# Shaping a minibinder for a nitrogenase cofactor biosynthesis protein

The target is a dinitrogenase iron-molybdenum cofactor biosynthesis protein, or possibly one domain of it.

Target sequence: MRVCVATSGSGGMKDYVSPVFGRCPTFTVIDLEGSRIKNVTVMQNFASMLGGAGIQATQMIANSGCNVVIAGSFGPNSSQILSMTRMDVRLYPPMPVENAIDLFNRGMLQPIFAMPISPYYVR

The binder is helical and has 82 residues. Starting sequence: SEEERDRHFAFVFKIMANPELYEAFNQFIAVFSKVIKAGGRASPSLRREYRRRKEAVIAAAKKHNFDVEKFERLVEYMARNN

Predicted starting complex, target first:
């Protein structure tokens, strides 16, 4: 499972979940096997370098093989495209990436009452 | 122009499909971002790292038969838009 977290700084497990998806500077990419972290890499947000925004960032994330995307907010076009790709979309407030992954893993371990986070927020 | 941007995105998506080239490109963009933020005040060591990472992308592009001229144009485009 590949989780892409929009991050506010240079990326990594100690960086913070970005409040916004499309113009964040980096994505922190985590490969999970069950709840275990197998790999952590940082992807530069190429979309912003090319003058793109949420739509182009969404296309980039879809092409990177992400199964889950985490940010503080998503625009309506980004949300619709992400839902069409069957990607799991999570809205978490700014917090360290390591805490976001722990929260995500706890939601996956809750047997009947999974964490009730709506994947589709609009402004 | 939107057409020019879309051509550059198409090239970047092809880069992303090649693991070695993508790794080099991703590392180059991290340094490119630092150079842009520094403006005309990039330190000599940062400028050396920029050149080194750019040459690494060019070497990987040649190895995998990617168009080096398209990469150079992509870099110029990003510089204009930042």

The site spans a target strand (Val42 to Gln44), a helical stretch (Phe46 to Leu50) and a helix bearing Gln56, Gln59, Met60 and Asn63. Nothing here is measured: all structures and effects on binding are computed. Each trial alters the best design so far, called the reference, and makes several replacements at once, so explanations are inferences.

## Around the target's Phe46 and Leu50

Following F9M, I29V, A56E and N82H, how does predicted binding compare with the starting design's? It is far better. The binder's flexible Met9 keeps Phe9's contacts with target Ala47 and Leu50 but leaves Gln56, while binder Arg5 gains Leu50. Val29 preserves its predecessor's contacts, Glu56 makes no steady ones, and His82 rests against target Met49 without Asn82's backbone hydrogen bond. These shifts do not clearly explain the gain. All four replacements carry forward.

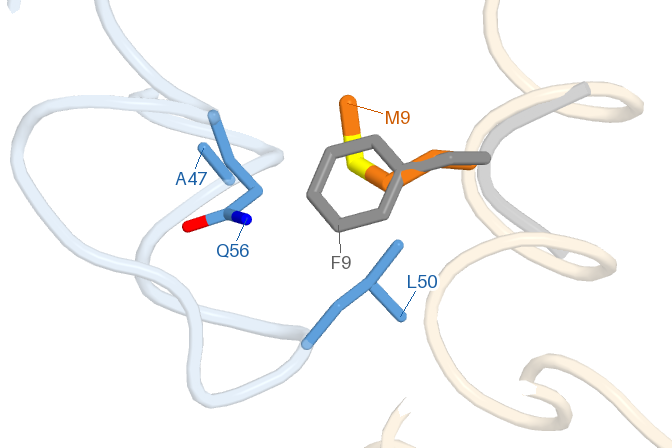
F9M beside target Ala47, Leu50 and Gln56, with the old side chain gray, the new one orange and target residues blue. Each close-up shows one of several predicted models, with close polar atoms joined by dashes; a bond that most other predictions lack is treated as absent in the text.

If you tried Y22I, N26D, S33P and Y77N, what would you anticipate? A steep predicted decline, with no reliable placement on the target. The binder's Asn26 hydrogen-bonds to the backbone of target Val42 and Gln44, and aspartate lacks its donor group. Proline may also disrupt helix 2, while smaller residues at 22 and 77 could uncover target Phe46 and Leu50.

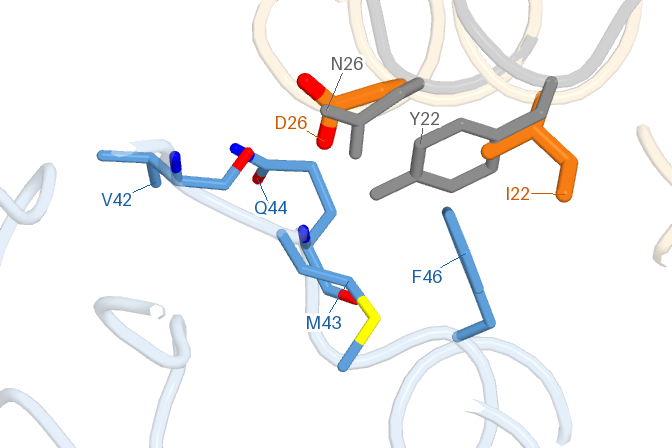
N26D and Y22I, overlaid on the earlier pose, near target Val42, Gln44 and Phe46.

Is the variant with M9S, F25W and L74I predicted to be an improvement? No, it is a large step backward, and its position is uncertain. Serine is probably too small and polar to replace Met9 against target Ala47 and Leu50, and tryptophan may crowd target Phe46.

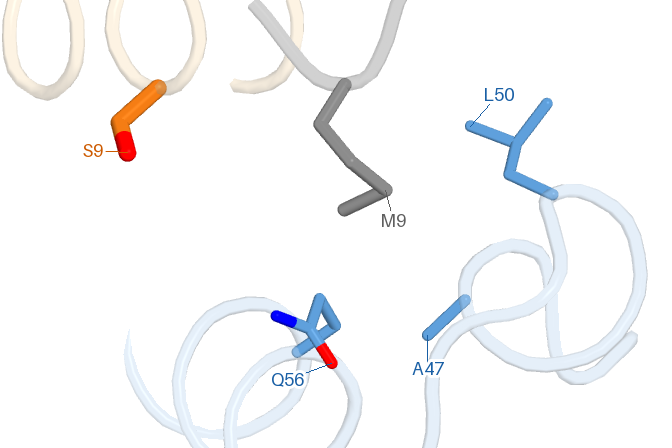
M9S, overlaid on the earlier pose, near target Ala47, Leu50 and Gln56.

How do R5M, N26K, L74Y and N81L change predicted affinity? They probably lower it greatly, and no dependable complex emerges. Lysine seems too long to reproduce binder Asn26's backbone bonds. Binder Arg5 and Leu74, both touching target Leu50, change too, so the cause is unresolved.

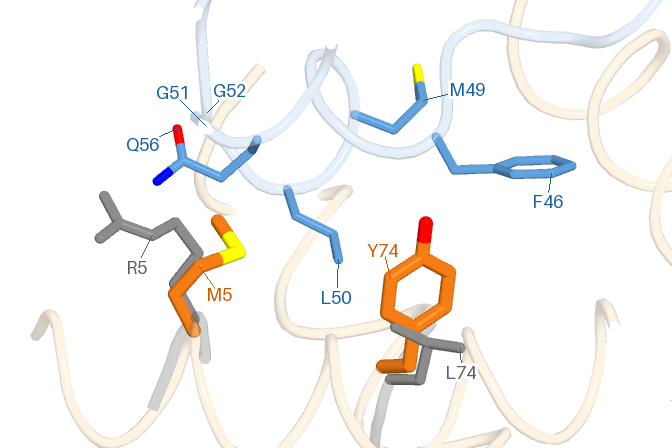
R5M and L74Y, overlaid on the earlier pose, around target Met49, Leu50 and Gln56.

## The target's strand and flanking helices

Claim: H8F, N26S and H82S make a better binder. Agree or disagree? Disagree; predicted binding is far worse. The binder's short Ser26 loses both backbone bonds and only grazes target Gln44 and Phe46, while Ser82 lets go of target Met49. Phe8 still meets target Leu50, but binder Ala30 and Leu74 lose their contacts. The missing hydrogen bonds are a plausible cause.

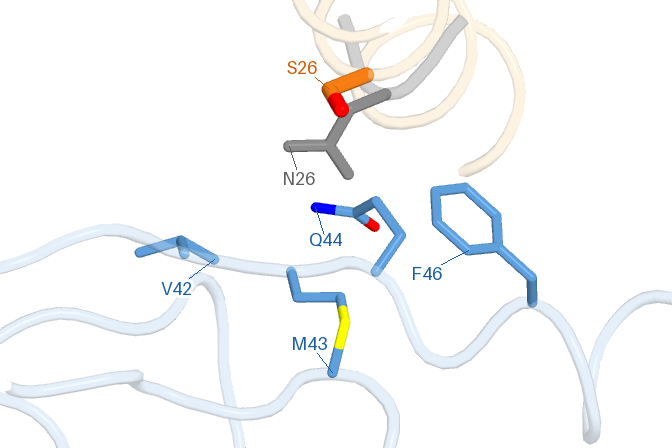
N26S beside target Val42, Gln44 and Phe46.

Could R5H, A30T and H82E give a tighter hold? No, the predicted hold is much looser, with no trustworthy arrangement. Histidine lacks binder Arg5's reach along target Leu50 and Gln56, threonine adds bulk by target Gln44, and glutamate brings charge beside nonpolar target Met49. Any could contribute.

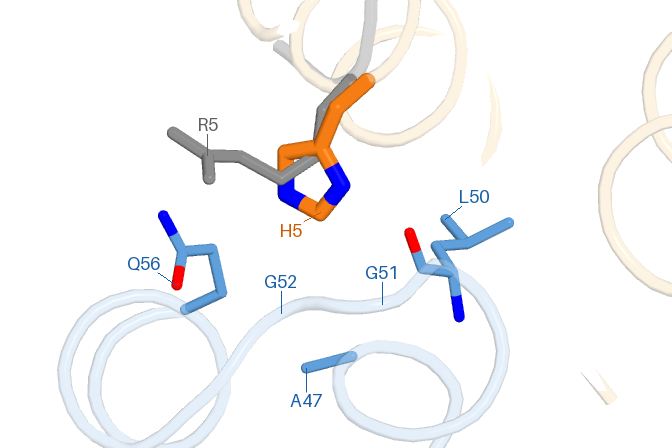
R5H near target Leu50 and Gln56.

Following F13L, Y22F and E55A, how does the binder compare with the reference? It is predicted to bind better. Its Leu13 keeps target Gln59 and Asn63 but gives up Met60, which binder Met9 now reaches. Phe22, lacking tyrosine's hydroxyl, adds target Met43 to its Phe46 contact, suggesting a snugger nonpolar fit. Binder Leu74 slips from target Leu50, and position 55 stays off the interface. This becomes the reference.

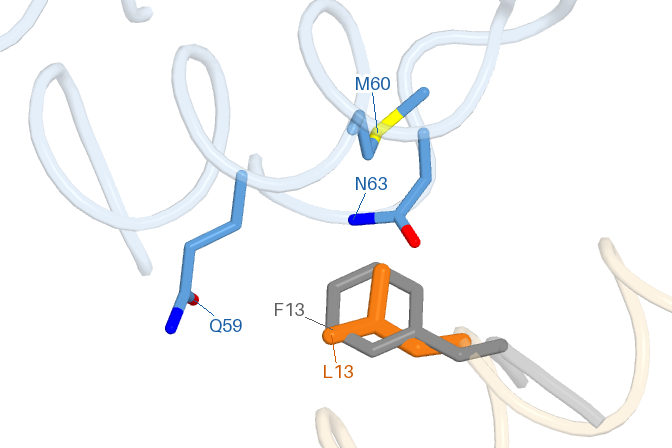
F13L beside target Gln59, Met60 and Asn63.

What would you anticipate from F25L, A30G and L74M? A large predicted decline, without a credible binding position. Leucine removes the binder's aromatic ring at 25 from target Phe46, and glycine removes Ala30's methyl group from target Gln44. Binder Leu74 only brushed the target, so it had little contact to lose.

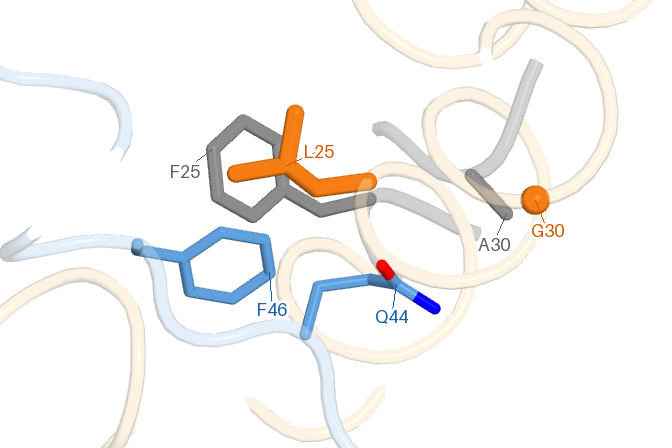
F25L and A30G near target Gln44 and Phe46.

Are L13W, F22W and L74W predicted to improve on the reference? No, they are a major setback, and the binder cannot be placed with confidence. Three bulky rings may overfill the spaces beside target Gln59 and Asn63, Met43 and Phe46, and Leu50.

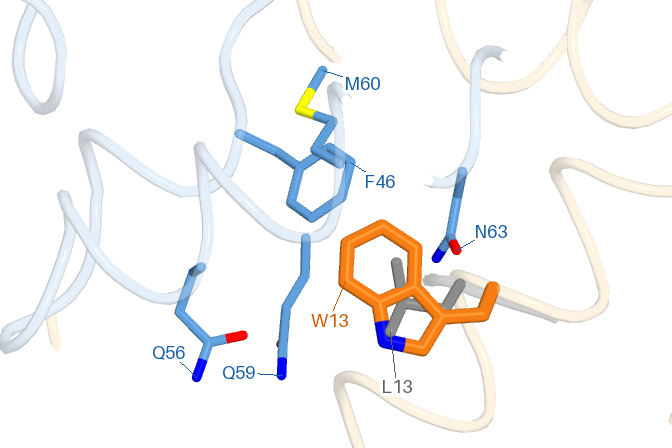
L13W near target Gln59, Met60 and Asn63.

## The rim around the target's Met49 and Leu50

How do M9I, L13A, L74M and H82L change affinity? The prediction is a sharp drop. The binder's Ile9 loses target Ala47 and Met60, Ala13 scarcely reaches target Asn63, and Arg5 loses both its contacts. Met74 gains target Leu50, while Leu82 keeps and Val29 gains target Met49, but this apparently cannot offset the thinner packing along helix 1.

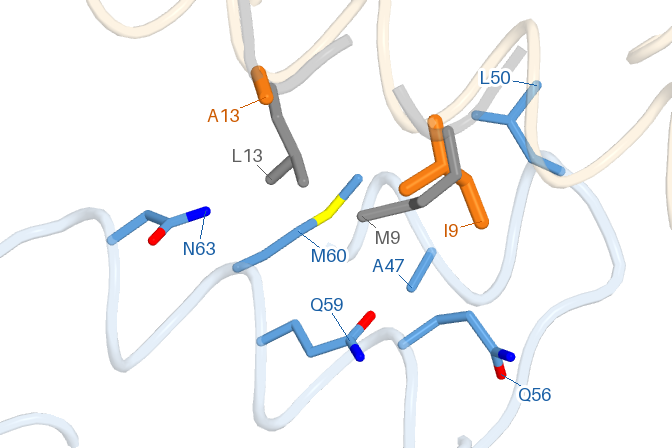
M9I and L13A facing target Ala47, Leu50, Gln59, Met60 and Asn63.

Claim: H8F, A30G, L74M and N81I make a better binder. Agree or disagree? Agree, it is predicted to bind better. The binder's Met74 and Ile81 now press against target Leu50, alongside Phe8, plausibly burying it more fully. Binder Val29 gains target Met49 and His82 bonds to its backbone, although Gly30 hardly meets target Gln44. All four are kept. Three appeared in earlier losing variants, showing that a combined result cannot judge each replacement.

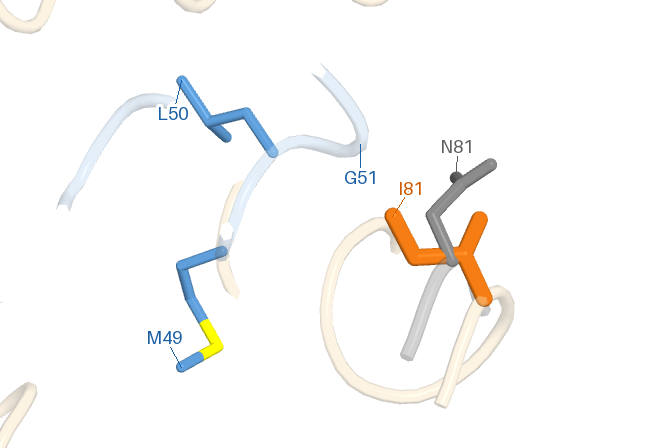
N81I beside target Met49, Leu50 and Gly51.

Could M16Y, N26F and M74K tighten the hold? No, the modelled hold is far weaker, and the binding geometry is unresolved. Phenylalanine's ring cannot make binder Asn26's hydrogen bonds. Tyrosine may fit poorly where Met16 lies between target Phe46 and Met60, and lysine puts charge beside target Leu50.

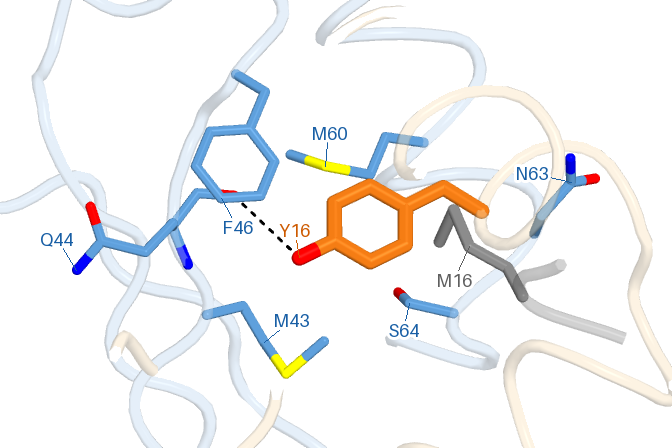
M16Y near target Phe46 and Met60.

Following L13E, Y77M, I81R and H82Y, how does predicted binding compare? It is far worse. The binder's Arg81 bonds to the backbone of target Ser48 and touches Gly51, but abandons Leu50. Met77 and Tyr82 lose the backbone bonds to target Leu50 and Met49, respectively. Glu13 only skims target Gln59 and Asn63, and binder Met9 and Val29 each lose a contact. One new bond seems insufficient compensation.

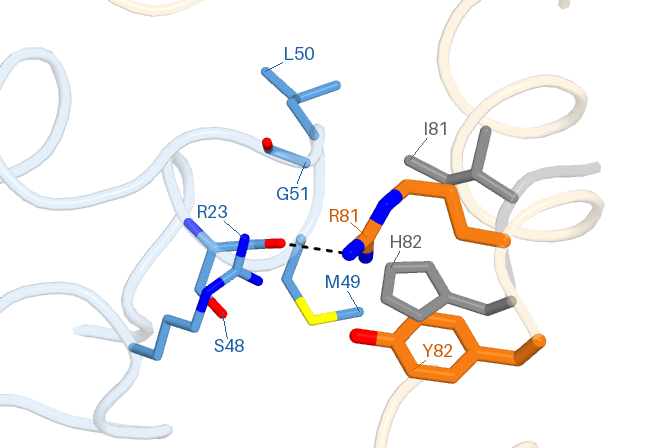
I81R and H82Y near target Ser48, Met49, Leu50 and Gly51.

## The binder's first two helices

If you tried M16I, F22N, N26P and F32P, what would you expect? A severe predicted decline, with no convincing docking. Two prolines probably distort the binder's helix 2, which covers target Phe46 and Met49. Asn26's bonding group and Phe22's ring disappear as well.

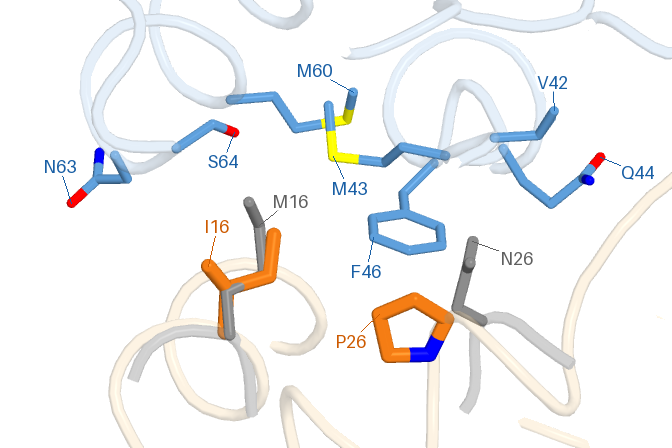
M16I and N26P, overlaid on the earlier pose, near target Val42, Gln44, Phe46 and Met60.

Is the D6F, V12A, F25Y and F32N variant predicted to be an improvement? No, it falls far behind, and where it sits is unclear. Shrinking binder Val12 and Phe32 likely exposes target Phe46, Leu50 and Met49, while Tyr25 adds a hydroxyl to nonpolar surroundings. Binder Asp6 made only a glancing contact with target Gln56.

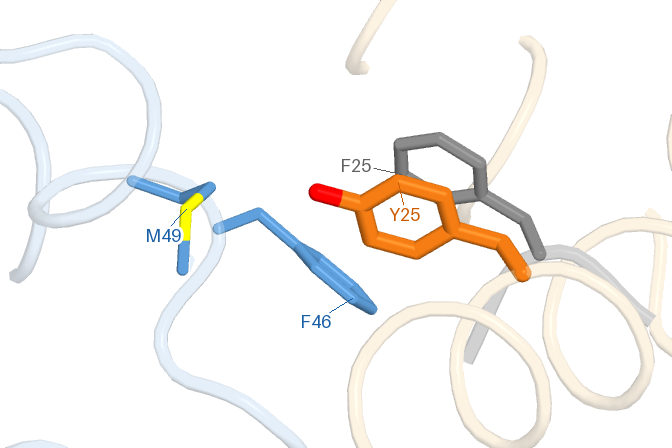
F25Y, overlaid on the earlier pose, near target Phe46 and Met49.

How do R5E, M9Q, L13V and F25Y change predicted affinity? They probably reduce it greatly, leaving no well-defined complex. The binder's Gln9 brings an amide among target Ala47, Leu50 and Met60, Glu5 reverses a charge, and Val13 may fall short of target Gln59 and Asn63.

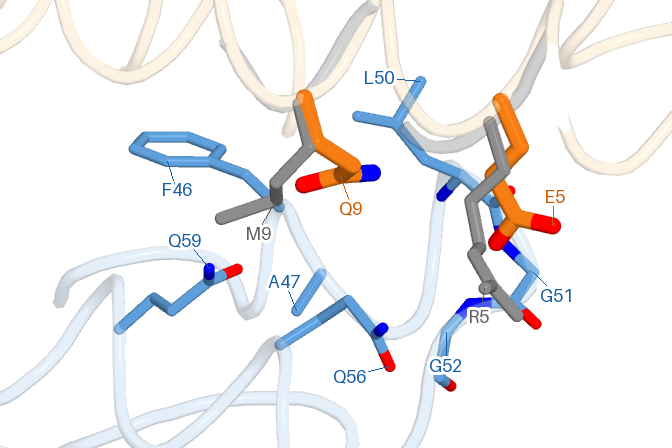
M9Q and R5E, overlaid on the earlier pose, near target Ala47, Leu50 and Gln56.

Claim: R5H, D6P, F25M and V29I make a better binder. Agree or disagree? Disagree; predicted binding is worse. The binder's His5, Met25 and Ile29 retain their predecessors' partners, while Pro6 leaves target Gln56 and Met9 loses target Met60. These small changes explain little, though proline may strain helix 1.

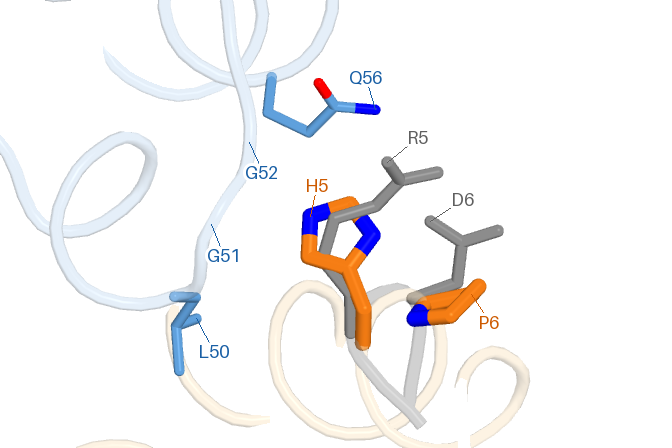
R5H and D6P near target Leu50 and Gln56.

## What this target wants

The best design is the reference formed by adding H8F, A30G, L74M and N81I. It is predicted to bind far better than the starting design, with a confidently modelled interface.

Final sequence: SEEERDRFMAFVLKIMANPELFEAFNQFVGVFSKVIKAGGRASPSLRREYRRRKAEVIAAAKKHNFDVEKFERMVEYMARIH

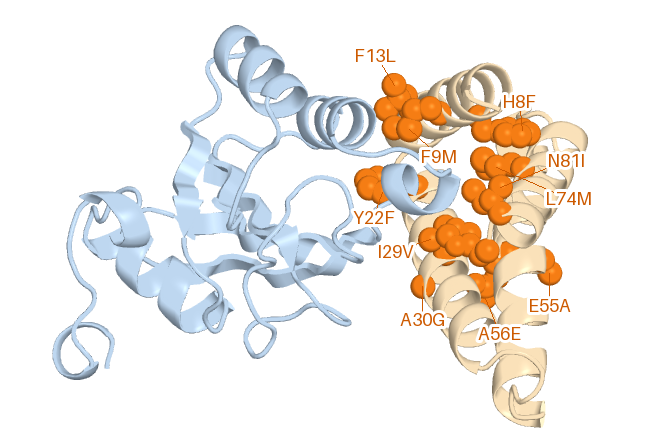
The final complex, with the target pale blue, the binder pale orange and side chains that differ from the start as orange spheres.

The predictions favor nonpolar cover for the target's exposed hydrophobic residues. Binder Val12, Met16, Phe22, Phe25 and Val29 surround target Phe46. Binder Phe8, Met9, Met74, Tyr77, Met78 and Ile81 enclose target Leu50, with Arg5 alongside, and Phe32 helps cover target Met49. A flexible methionine at binder position 9 and a medium-sized leucine at 13 appear to suit the target helix bearing Gln59 and Met60.

They also favor hydrogen bonds to the target's backbone, from binder Asn26 to Val42 and Gln44, Tyr77 to Leu50, and His82 to Met49. Every variant replacing Asn26 or Phe25 fares worse, although none changes either alone.

On the same combined evidence, the predictions argue against helical prolines, added tryptophans, and small, polar or charged residues in place of the main nonpolar contacts.